How can a binder grip a helical surface where greasy side chains lie right beside charged ones? On this Hpt domain protein from Bermanella, leucine, isoleucine and methionine offer carbon to bury, while nearby aspartates, a lysine and an asparagine need polar partners or continued access to water. The binder is a nanobody, and both chains are numbered sequentially. All structures and binding outcomes here are computed predictions, not measurements.

Target sequence: MSSIDQHQMSELKEIMEDDFQDLIDTYLRDTERKLSDIQQALDAGDSQKVGELAHSLKGASANICALPLSELCATLERQGKSNDLQSSPQILQSIQTEYQSVKTALNQL

Starting nanobody: QVQLQESGGGLVQAGGSLRLSCAASGNIKKFYEMGWYRQAPGKEREFVAGILILGTDYADSVKGRFTISRDNAKNTVYLQMNSLKPEDTAVYYCAAEDFFKGKKYWGQGTQVTVSS

This is the structural model for those sequences.
């Protein structure tokens, strides 16, 4: 599965019109911060915060057509909601790796 | 600035249905995401359903039973809740979020009580 769904990206460009580039730029900047915040919440064992931040990143990633990244965030969100963070460091590492792929793809638009 | 007003809550028997409404006023843009959260007594607020810029999202616990929809002409978001369970008992909150600024707006909540 591609890091960015090109069919949905065409729909997004039509919906956003002149705001499209601002959406992408905002996503990239905010995601860097959210990934740092997720790591801090995970280090603190704050399952509720992990879930809230993962939920936010899940939605943001879906909005820019990054469906594999969004699914990884959904997994982290479920871990936060169930107060079971045993696998969360590994999921966060996968999220960071997939984010780099998404970032590369968005910069080539 | 955005104001949100929920309605449609109430008491219903298990297996029943309710439809919640959230009327939004103020400067709502197409990049605002809208949705529903809920909080049961003594528990943390949890996501229920949302309308994203593209598509919809649901909590696993409500998939197949709840449907979120939007009437853009009325700036109103609906949550159709079917096959209600006692576990769905909570105060339901409407939320709207500005994607660019991260500012989230909340309604005051509407109580849903599902009796056995």
């Amino acid at each position: 599965m591609s890091s960015i769904d090109q069919h949905q990206m065409s729909e997004l460009k039509e919906i956003m019109e002149d705001d499209f580039q601002d959406l992408i730029d905002t996503y990239l900047r905010d995601t860097e911060r959210k990934l740092s915040d997720i790591q801090q919440a995970l280090d603190a064992g704050d399952s509720q915060k992990v879930g809230e931040l993962a939920h936010s990143l899940k939605g943001a990633s879906a909005n820019i057509c990054a469906l594999p990244l969004s699914e990884l965030c959904a997994t982290l969100e479920r871990q936060g909601k169930s107060n079971d963070l045993q696998s969360s460091p590994q999921i966060l590492q996968s999220i960071q790796t997939e984010y780099q792929s998404v970032k590369t793809a968005l910069n080539q638009l | 600035q955005v104001q949100l007003q929920e309605s449609g809550g109430g008491l219903v028997q298990a297996g029943g249905s309710l439809r919640l409404s959230c009327a939004a006023s103020g400067n709502i843009k197409k990049f605002y995401e809208m949705g529903w959260y809920r909080q049961a007594p003594g528990k943390e607020r949890e996501f229920v359903a949302g309308i994203l810029i593209l598509g919809t999202d649901y909590a696993d616990s409500v998939k197949g039973r709840f449907t979120i929809s939007r009437d853009n002409a009325k700036n109103t978001v609906y949550l159709q809740m079917n096959s209600l369970k006692p576990e769905d008992t909570a105060v339901y909150y409407c939320a709207a979020e500005d994607f660019f600024k991260g500012k989230k707006y909340w309604g005051q909540g509407t109580q849903v009580t599902v009796s056995s």

At the start, the nanobody's CDR3 sets Phe99 against target Leu23, Thr26, Tyr27 and Ala60, and Phe100 against target Met16, Asp22 and Leu23. In CDR2, Ile53 and Leu54 meet target leucines and Asp57 pairs with target Lys58, while Glu33 in CDR1 hydrogen-bonds to target Asn63. Each variant is made from the working design, the best nanobody so far, and its mutations are dropped unless it takes that place.

Problem: Could K30H with I53T weaken the interaction with the target?

Solution: Yes, it is predicted to weaken it. Binder Lys30 only grazes target Ile15 and Asp19, whereas Ile53 rests on target Leu23 and Asn63 and makes a backbone hydrogen bond to the latter. The variant has no reliable pose. Threonine may offer too little nonpolar surface, though the two mutations cannot be separated.

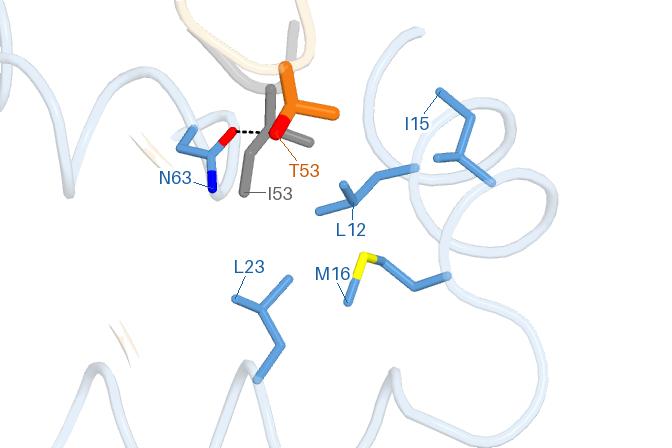
I53T beside target Leu12, Leu23 and Asn63, with the old side chain gray, the new one orange and target residues blue. Here and below, any dashes link polar atoms that lie close in one sampled model; only those that persist from model to model count as bonds in the text.

Problem: Does the variant with Y32A and I53Y bind less or more avidly than the working design?

Solution: Far more avidly, by prediction, and it becomes the working design. Tyr53 keeps isoleucine's contacts and also reaches target Leu12 and Met16, plausibly because its broad ring spans more of the greasy patch. Binder Tyr32 has no steady contact, but Ala32 makes a backbone hydrogen bond to target Asn63. Binder Glu33 loses its bond to that asparagine, and Leu54 gains contact with target Glu11. The credit belongs to the pair.

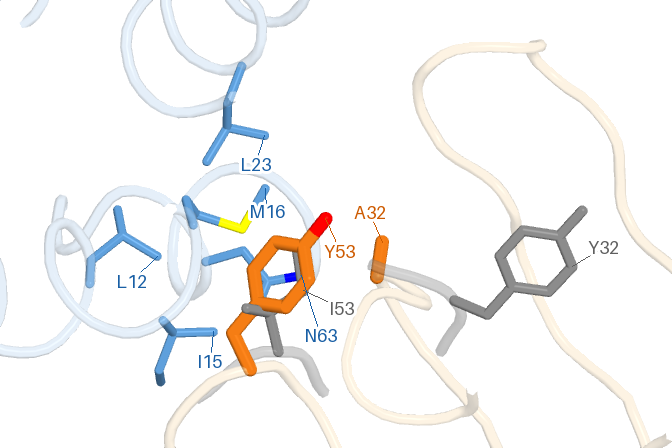
I53Y and Y32A with target Leu12, Met16, Leu23 and Asn63.

Problem: Is the Y53N variant predicted to bind the target more strongly?

Solution: No, it is predicted to bind far more weakly. Tyr53 covers target Leu12, Met16 and Leu23, and with asparagine the nanobody cannot be placed with confidence. A short polar amide is probably a poor substitute for a ring against these side chains.

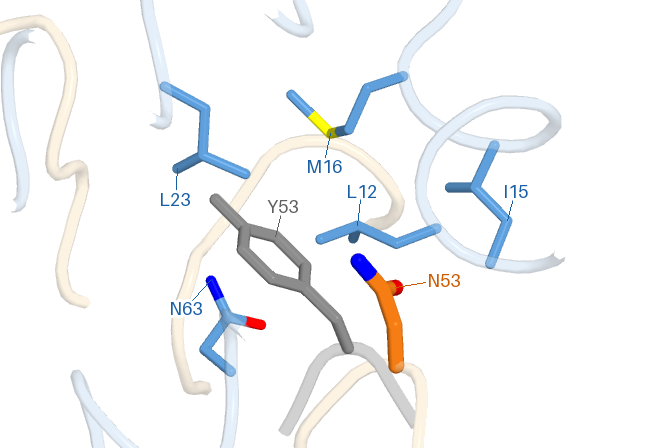
Y53N with target Leu12, Met16 and Leu23.

Problem: Is L52T with D57L likely to hurt the interaction?

Solution: Yes, the expected harm is large. Binder Leu52 lightly touches target Gly59, Ala62 and Asn63, and Asp57 forms a salt bridge with target Lys58. No dependable pose remains. Leucine cannot pair with a lysine's charge, although the smaller, polar threonine may also contribute.

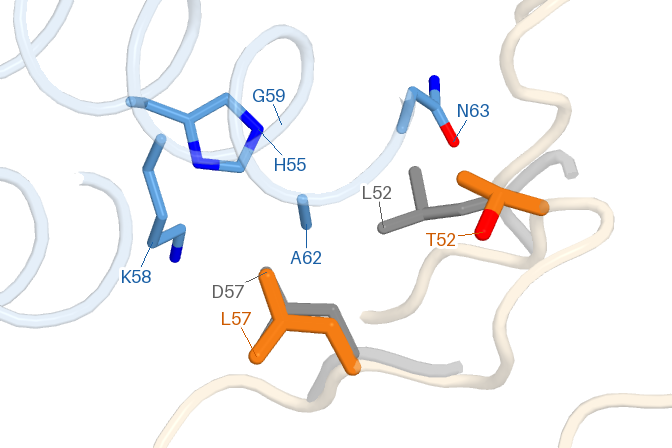
L52T and D57L laid onto the working design's pose, near target Lys58, Gly59 and Ala62.

Problem: Is Y53H deleterious to binding?

Solution: Yes, strongly deleterious in the prediction. The tyrosine's packing gives way to an uncertain pose. Histidine is aromatic but smaller and more polar, which suggests that the target's greasy patch needs more than just a ring.

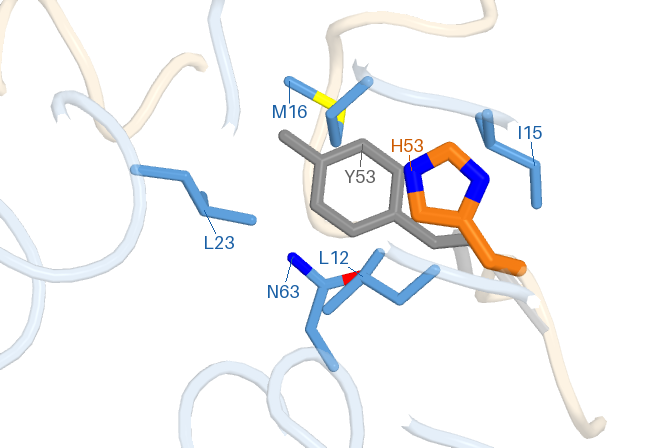
Y53H with target Leu12, Met16, Leu23 and Asn63.

Problem: Could E33T weaken the interaction?

Solution: Yes, it is expected to weaken it greatly. In the working design, Glu33 merely brushes target His55, yet with threonine there is no convincing pose. So light a contact does not explain the loss.

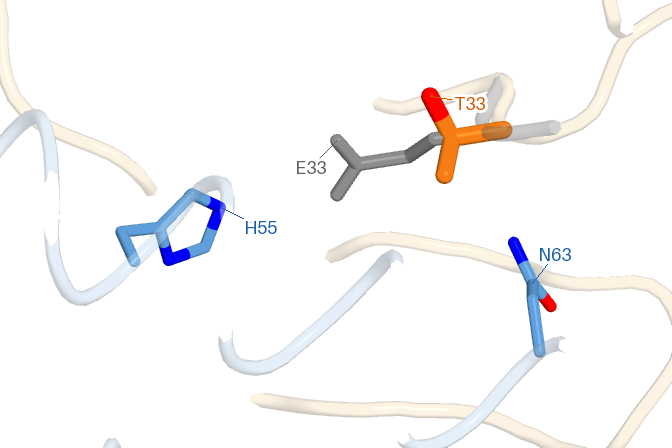
E33T overlaid on the working design's pose, with target His55 and Asn63.

Problem: Does the D57N variant bind less or more avidly than the working design?

Solution: Far less avidly, as modelled. Asparagine has nearly the shape of aspartate but lacks the charge that pairs with target Lys58, and the nanobody's placement becomes unreliable. Such a conservative mutation points to the charge itself as the important feature.

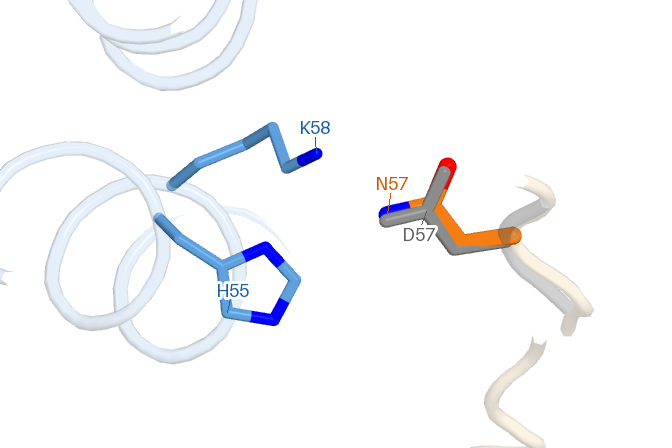
D57N laid onto the working design's pose, with target His55 and Lys58.

Problem: Is the variant with Y53A and L54S predicted to bind more strongly?

Solution: No, predicted binding is much weaker. Binder Leu54 lies against target Gln8, Glu11, Leu12 and Ile15, next to the patch under Tyr53. Shortening both side chains leaves no trustworthy pose, probably because CDR2 loses much of its nonpolar surface. The share due to L54S is unknown.

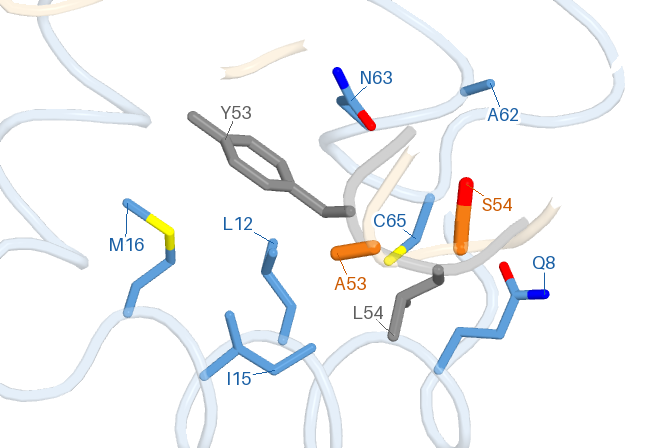
Y53A and L54S on the working design's pose, near target Gln8, Leu12, Ile15 and Met16.

Problem: Is K29Y with L52F likely to hurt the interaction?

Solution: Yes, it is predicted to hurt badly. Binder Lys29 has no steady target contact, and Leu52 just reaches target Gly59, Ala62 and Asn63. The variant's pose is unresolved. Phenylalanine might crowd that helix, but an effect of Tyr29 on CDR1 is also possible.

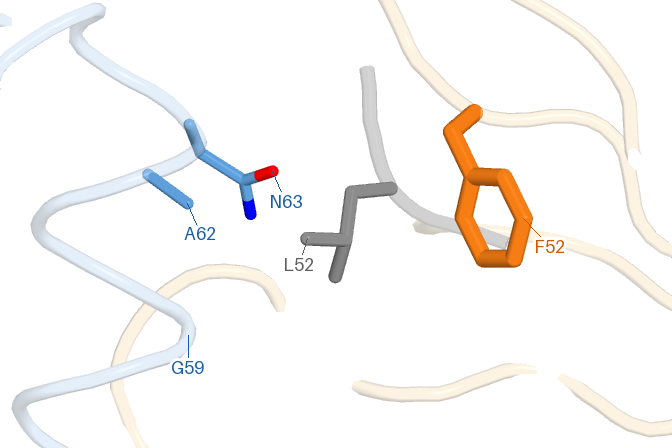
L52F with target Gly59, Ala62 and Asn63.

Problem: Is K30L with A32N deleterious to binding?

Solution: Yes, severely so by prediction. Binder Lys30 skims target Asp19, and Ala32 makes its backbone bond to target Asn63. No credible pose follows the mutations. A larger residue at 32 could disturb that bond, and leucine at 30 removes a positive charge near an acid; either may matter.

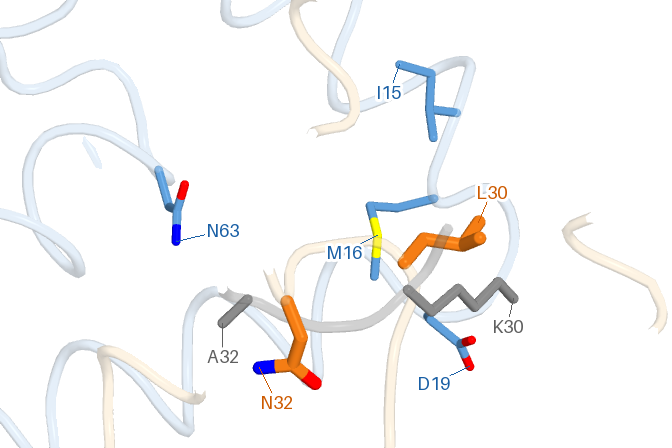
K30L and A32N with target Met16, Asp19 and Asn63.

Problem: Could L52A weaken the interaction?

Solution: Yes, the computed weakening is large. Although Leu52 makes only glancing contact with target Gly59, Ala62 and Asn63, alanine leaves the pose in doubt. The contacts alone do not account for this; perhaps leucine supports the loop that presents binder Tyr53.

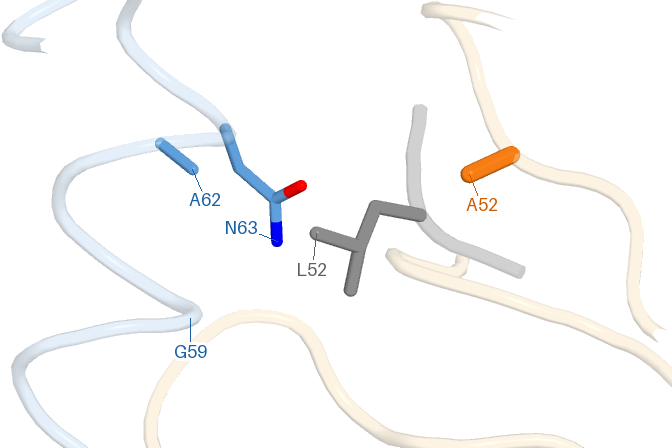
L52A beside target Gly59, Ala62 and Asn63.

Problem: Does the variant with K30Y and D57N bind less or more avidly than the working design?

Solution: Much less avidly, in the prediction. Tyr30 settles on target Met16 and Asp19, where lysine only skims Asp19, but Asn57 loses the salt bridge and the pose shifts. Binder Ala32 loses its bond to target Asn63, and binder Phe47 leaves target His55. Tyr53 trades target Leu23 for Ile15, while Phe99 and Phe100 gain target Asn63 and Thr26, respectively. The new packing apparently cannot offset D57N, which is already damaging alone.

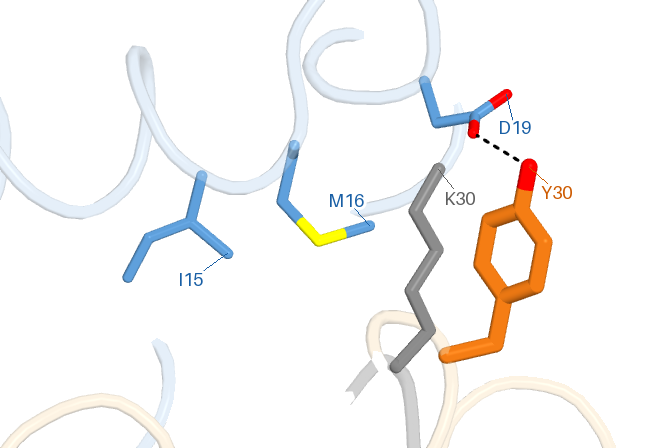
K30Y with target Ile15, Met16 and Asp19.

Problem: Is the variant with L52G and F99H predicted to bind more strongly?

Solution: No, it is expected to bind far more weakly. Binder Phe99 nestles among target Leu23, Thr26, Tyr27, Asp30 and Ala60, and the variant has no reliable placement. Histidine may be too polar there, but glycine also removes the Leu52 side chain, whose shortening is costly by itself.

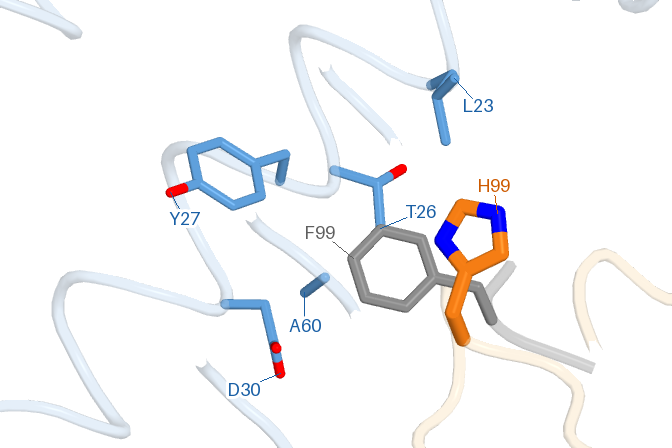
F99H laid onto the working design's pose, among target Leu23, Thr26, Tyr27 and Ala60.

Problem: Is D57P likely to hurt the interaction?

Solution: Yes, the modelled damage is severe. Proline cannot form the salt bridge to target Lys58, and no firm pose emerges. It also constrains the backbone, but lost charge is the explanation that fits asparagine and leucine at this position too.

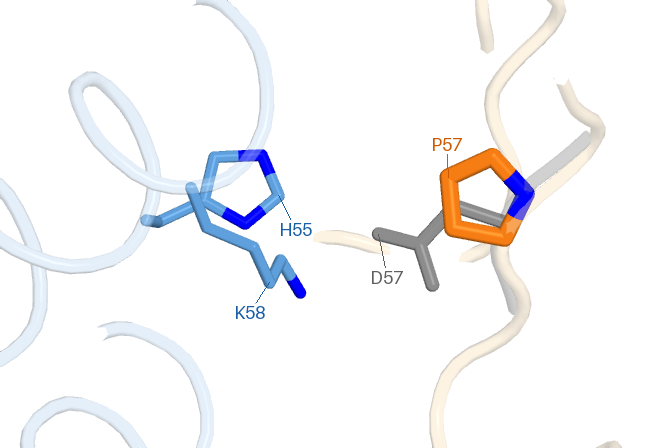
D57P overlaid on the working design's pose, with target His55 and Lys58.

Problem: Is Y53P with F100V deleterious to binding?

Solution: Yes, it is predicted to be highly deleterious. Both original rings touch target Met16 and Leu23, and without them the pose is uncertain. Given the other replacements of Tyr53, proline could suffice to explain the loss, so little can be concluded about valine.

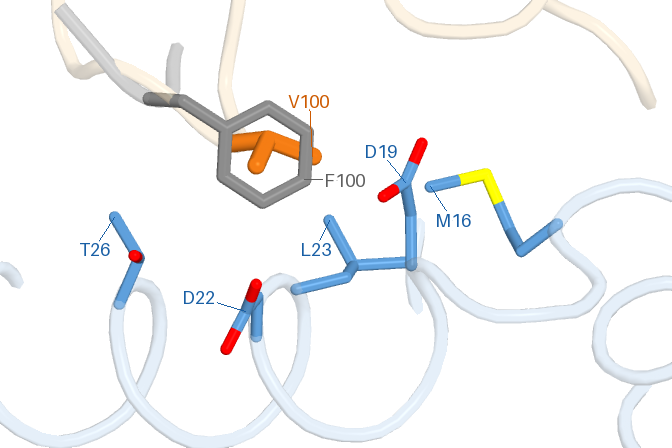
F100V with target Met16, Asp22 and Leu23.

Problem: Could F100L weaken the interaction?

Solution: Unlikely; it is predicted to strengthen it, and F100L joins the working design. Leu100 keeps phenylalanine's contacts with target Asp22 and Leu23 and exchanges Met16 for Asp19. A smaller, branched side chain may fit better where the greasy patch meets its acidic rim, though the contacts do not establish why.

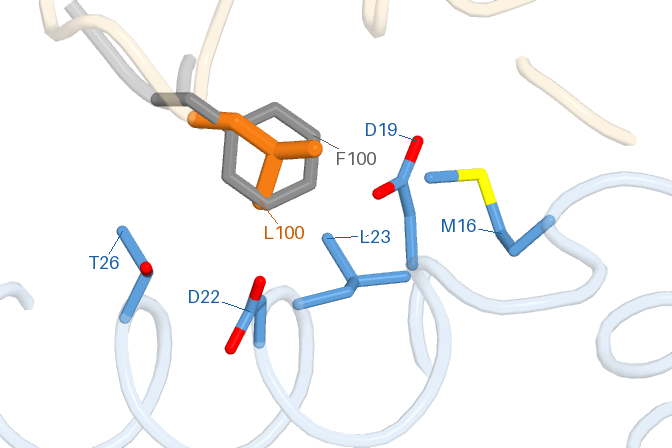
F100L with target Met16, Asp19, Asp22 and Leu23.

Problem: Does the variant with Y53Q and L100Y bind less or more avidly than the working design?

Solution: Far less avidly, as computed. Tyr100 retains leucine's partners, but Gln53 gives up the tyrosine's packing and backbone bond and only grazes target Ile15. Binder Ala32, Leu54 and Phe99 lose their holds on target Asn63, Ile15 and Leu23, respectively, and Asp57 nears the like charge of target Glu77. Binder Phe31 gains contact with target Met16, and Glu97 forms a salt bridge to target Lys34, without making up the difference. Y53Q is the likelier cause, though it is not isolated.

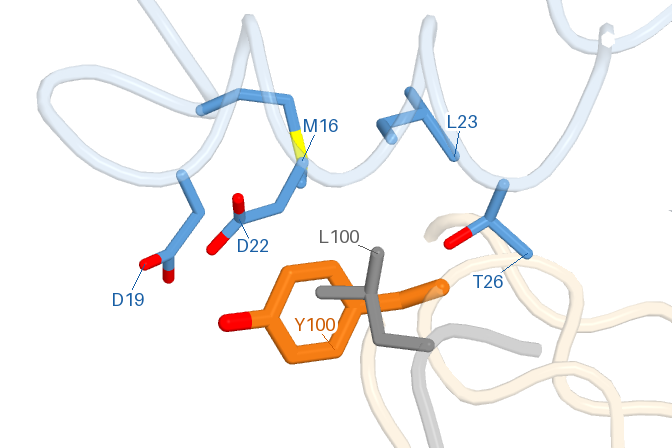
L100Y with target Asp19, Asp22 and Leu23.

Problem: Is the variant with L52F and Y53I predicted to bind more strongly?

Solution: No, its predicted binding is far weaker, with no dependable pose. Isoleucine serves at 53 in the starting nanobody, but lacks tyrosine's packing on target Leu12 and Met16. Phenylalanine may again be too bulky where Leu52 brushes the target helix. Either mutation, or both, could be responsible.

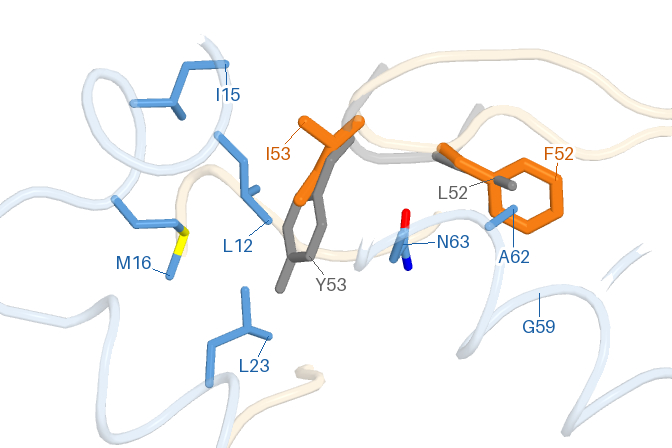
L52F and Y53I with target Leu12, Met16, Gly59 and Asn63.

Problem: Is M34I with K103A likely to hurt the interaction?

Solution: No, it is predicted to help, and both mutations enter the working design. Neither position 34 in CDR1 nor 103 in CDR3 has steady target contact before or after, so contacts do not explain the gain. An indirect effect on loop shape is conceivable.

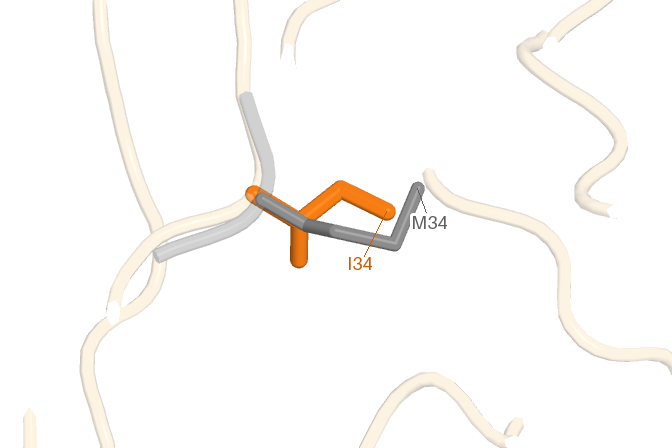
M34I, with no target residue close enough to be drawn.

The best design overall carries Y32A, M34I, I53Y, F100L and K103A. It is predicted to bind far better than the start, with a confidently modelled interface.

Final nanobody: QVQLQESGGGLVQAGGSLRLSCAASGNIKKFAEIGWYRQAPGKEREFVAGILYLGTDYADSVKGRFTISRDNAKNTVYLQMNSLKPEDTAVYYCAAEDFLKGAKYWGQGTQVTVSS

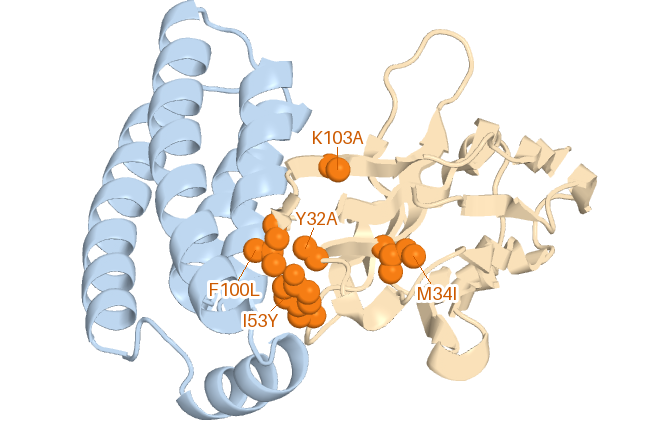
The whole final complex, with the target pale blue, the binder pale orange and side chains that differ from the start as orange spheres.

The predictions favor a binder that covers the target's greasy patch and meets the polar groups around it. At binder position 53 they prefer tyrosine, spanning target Leu12, Met16 and Leu23, with backbone hydrogen bonds from both Tyr53 and Ala32 to target Asn63. Leu54 extends the cover to target Gln8 and Ile15. In CDR3, the ring of Phe99 sits among target Leu23, Thr26, Tyr27, Asp30 and Ala60, while leucine is favored over phenylalanine at 100, beside target Asp19 and Asp22. Position 57 appears to need a negative charge for target Lys58. Framework Glu44 and Phe47 meet target Gln48 and His55, though neither is varied.

The predictions argue against smaller polar residues at binder position 53 and against neutralizing Asp57. They also favor keeping binder Leu52 and Glu33 and adopting Ile34 with Ala103, so a position with little or no target contact should not be assumed to be unimportant.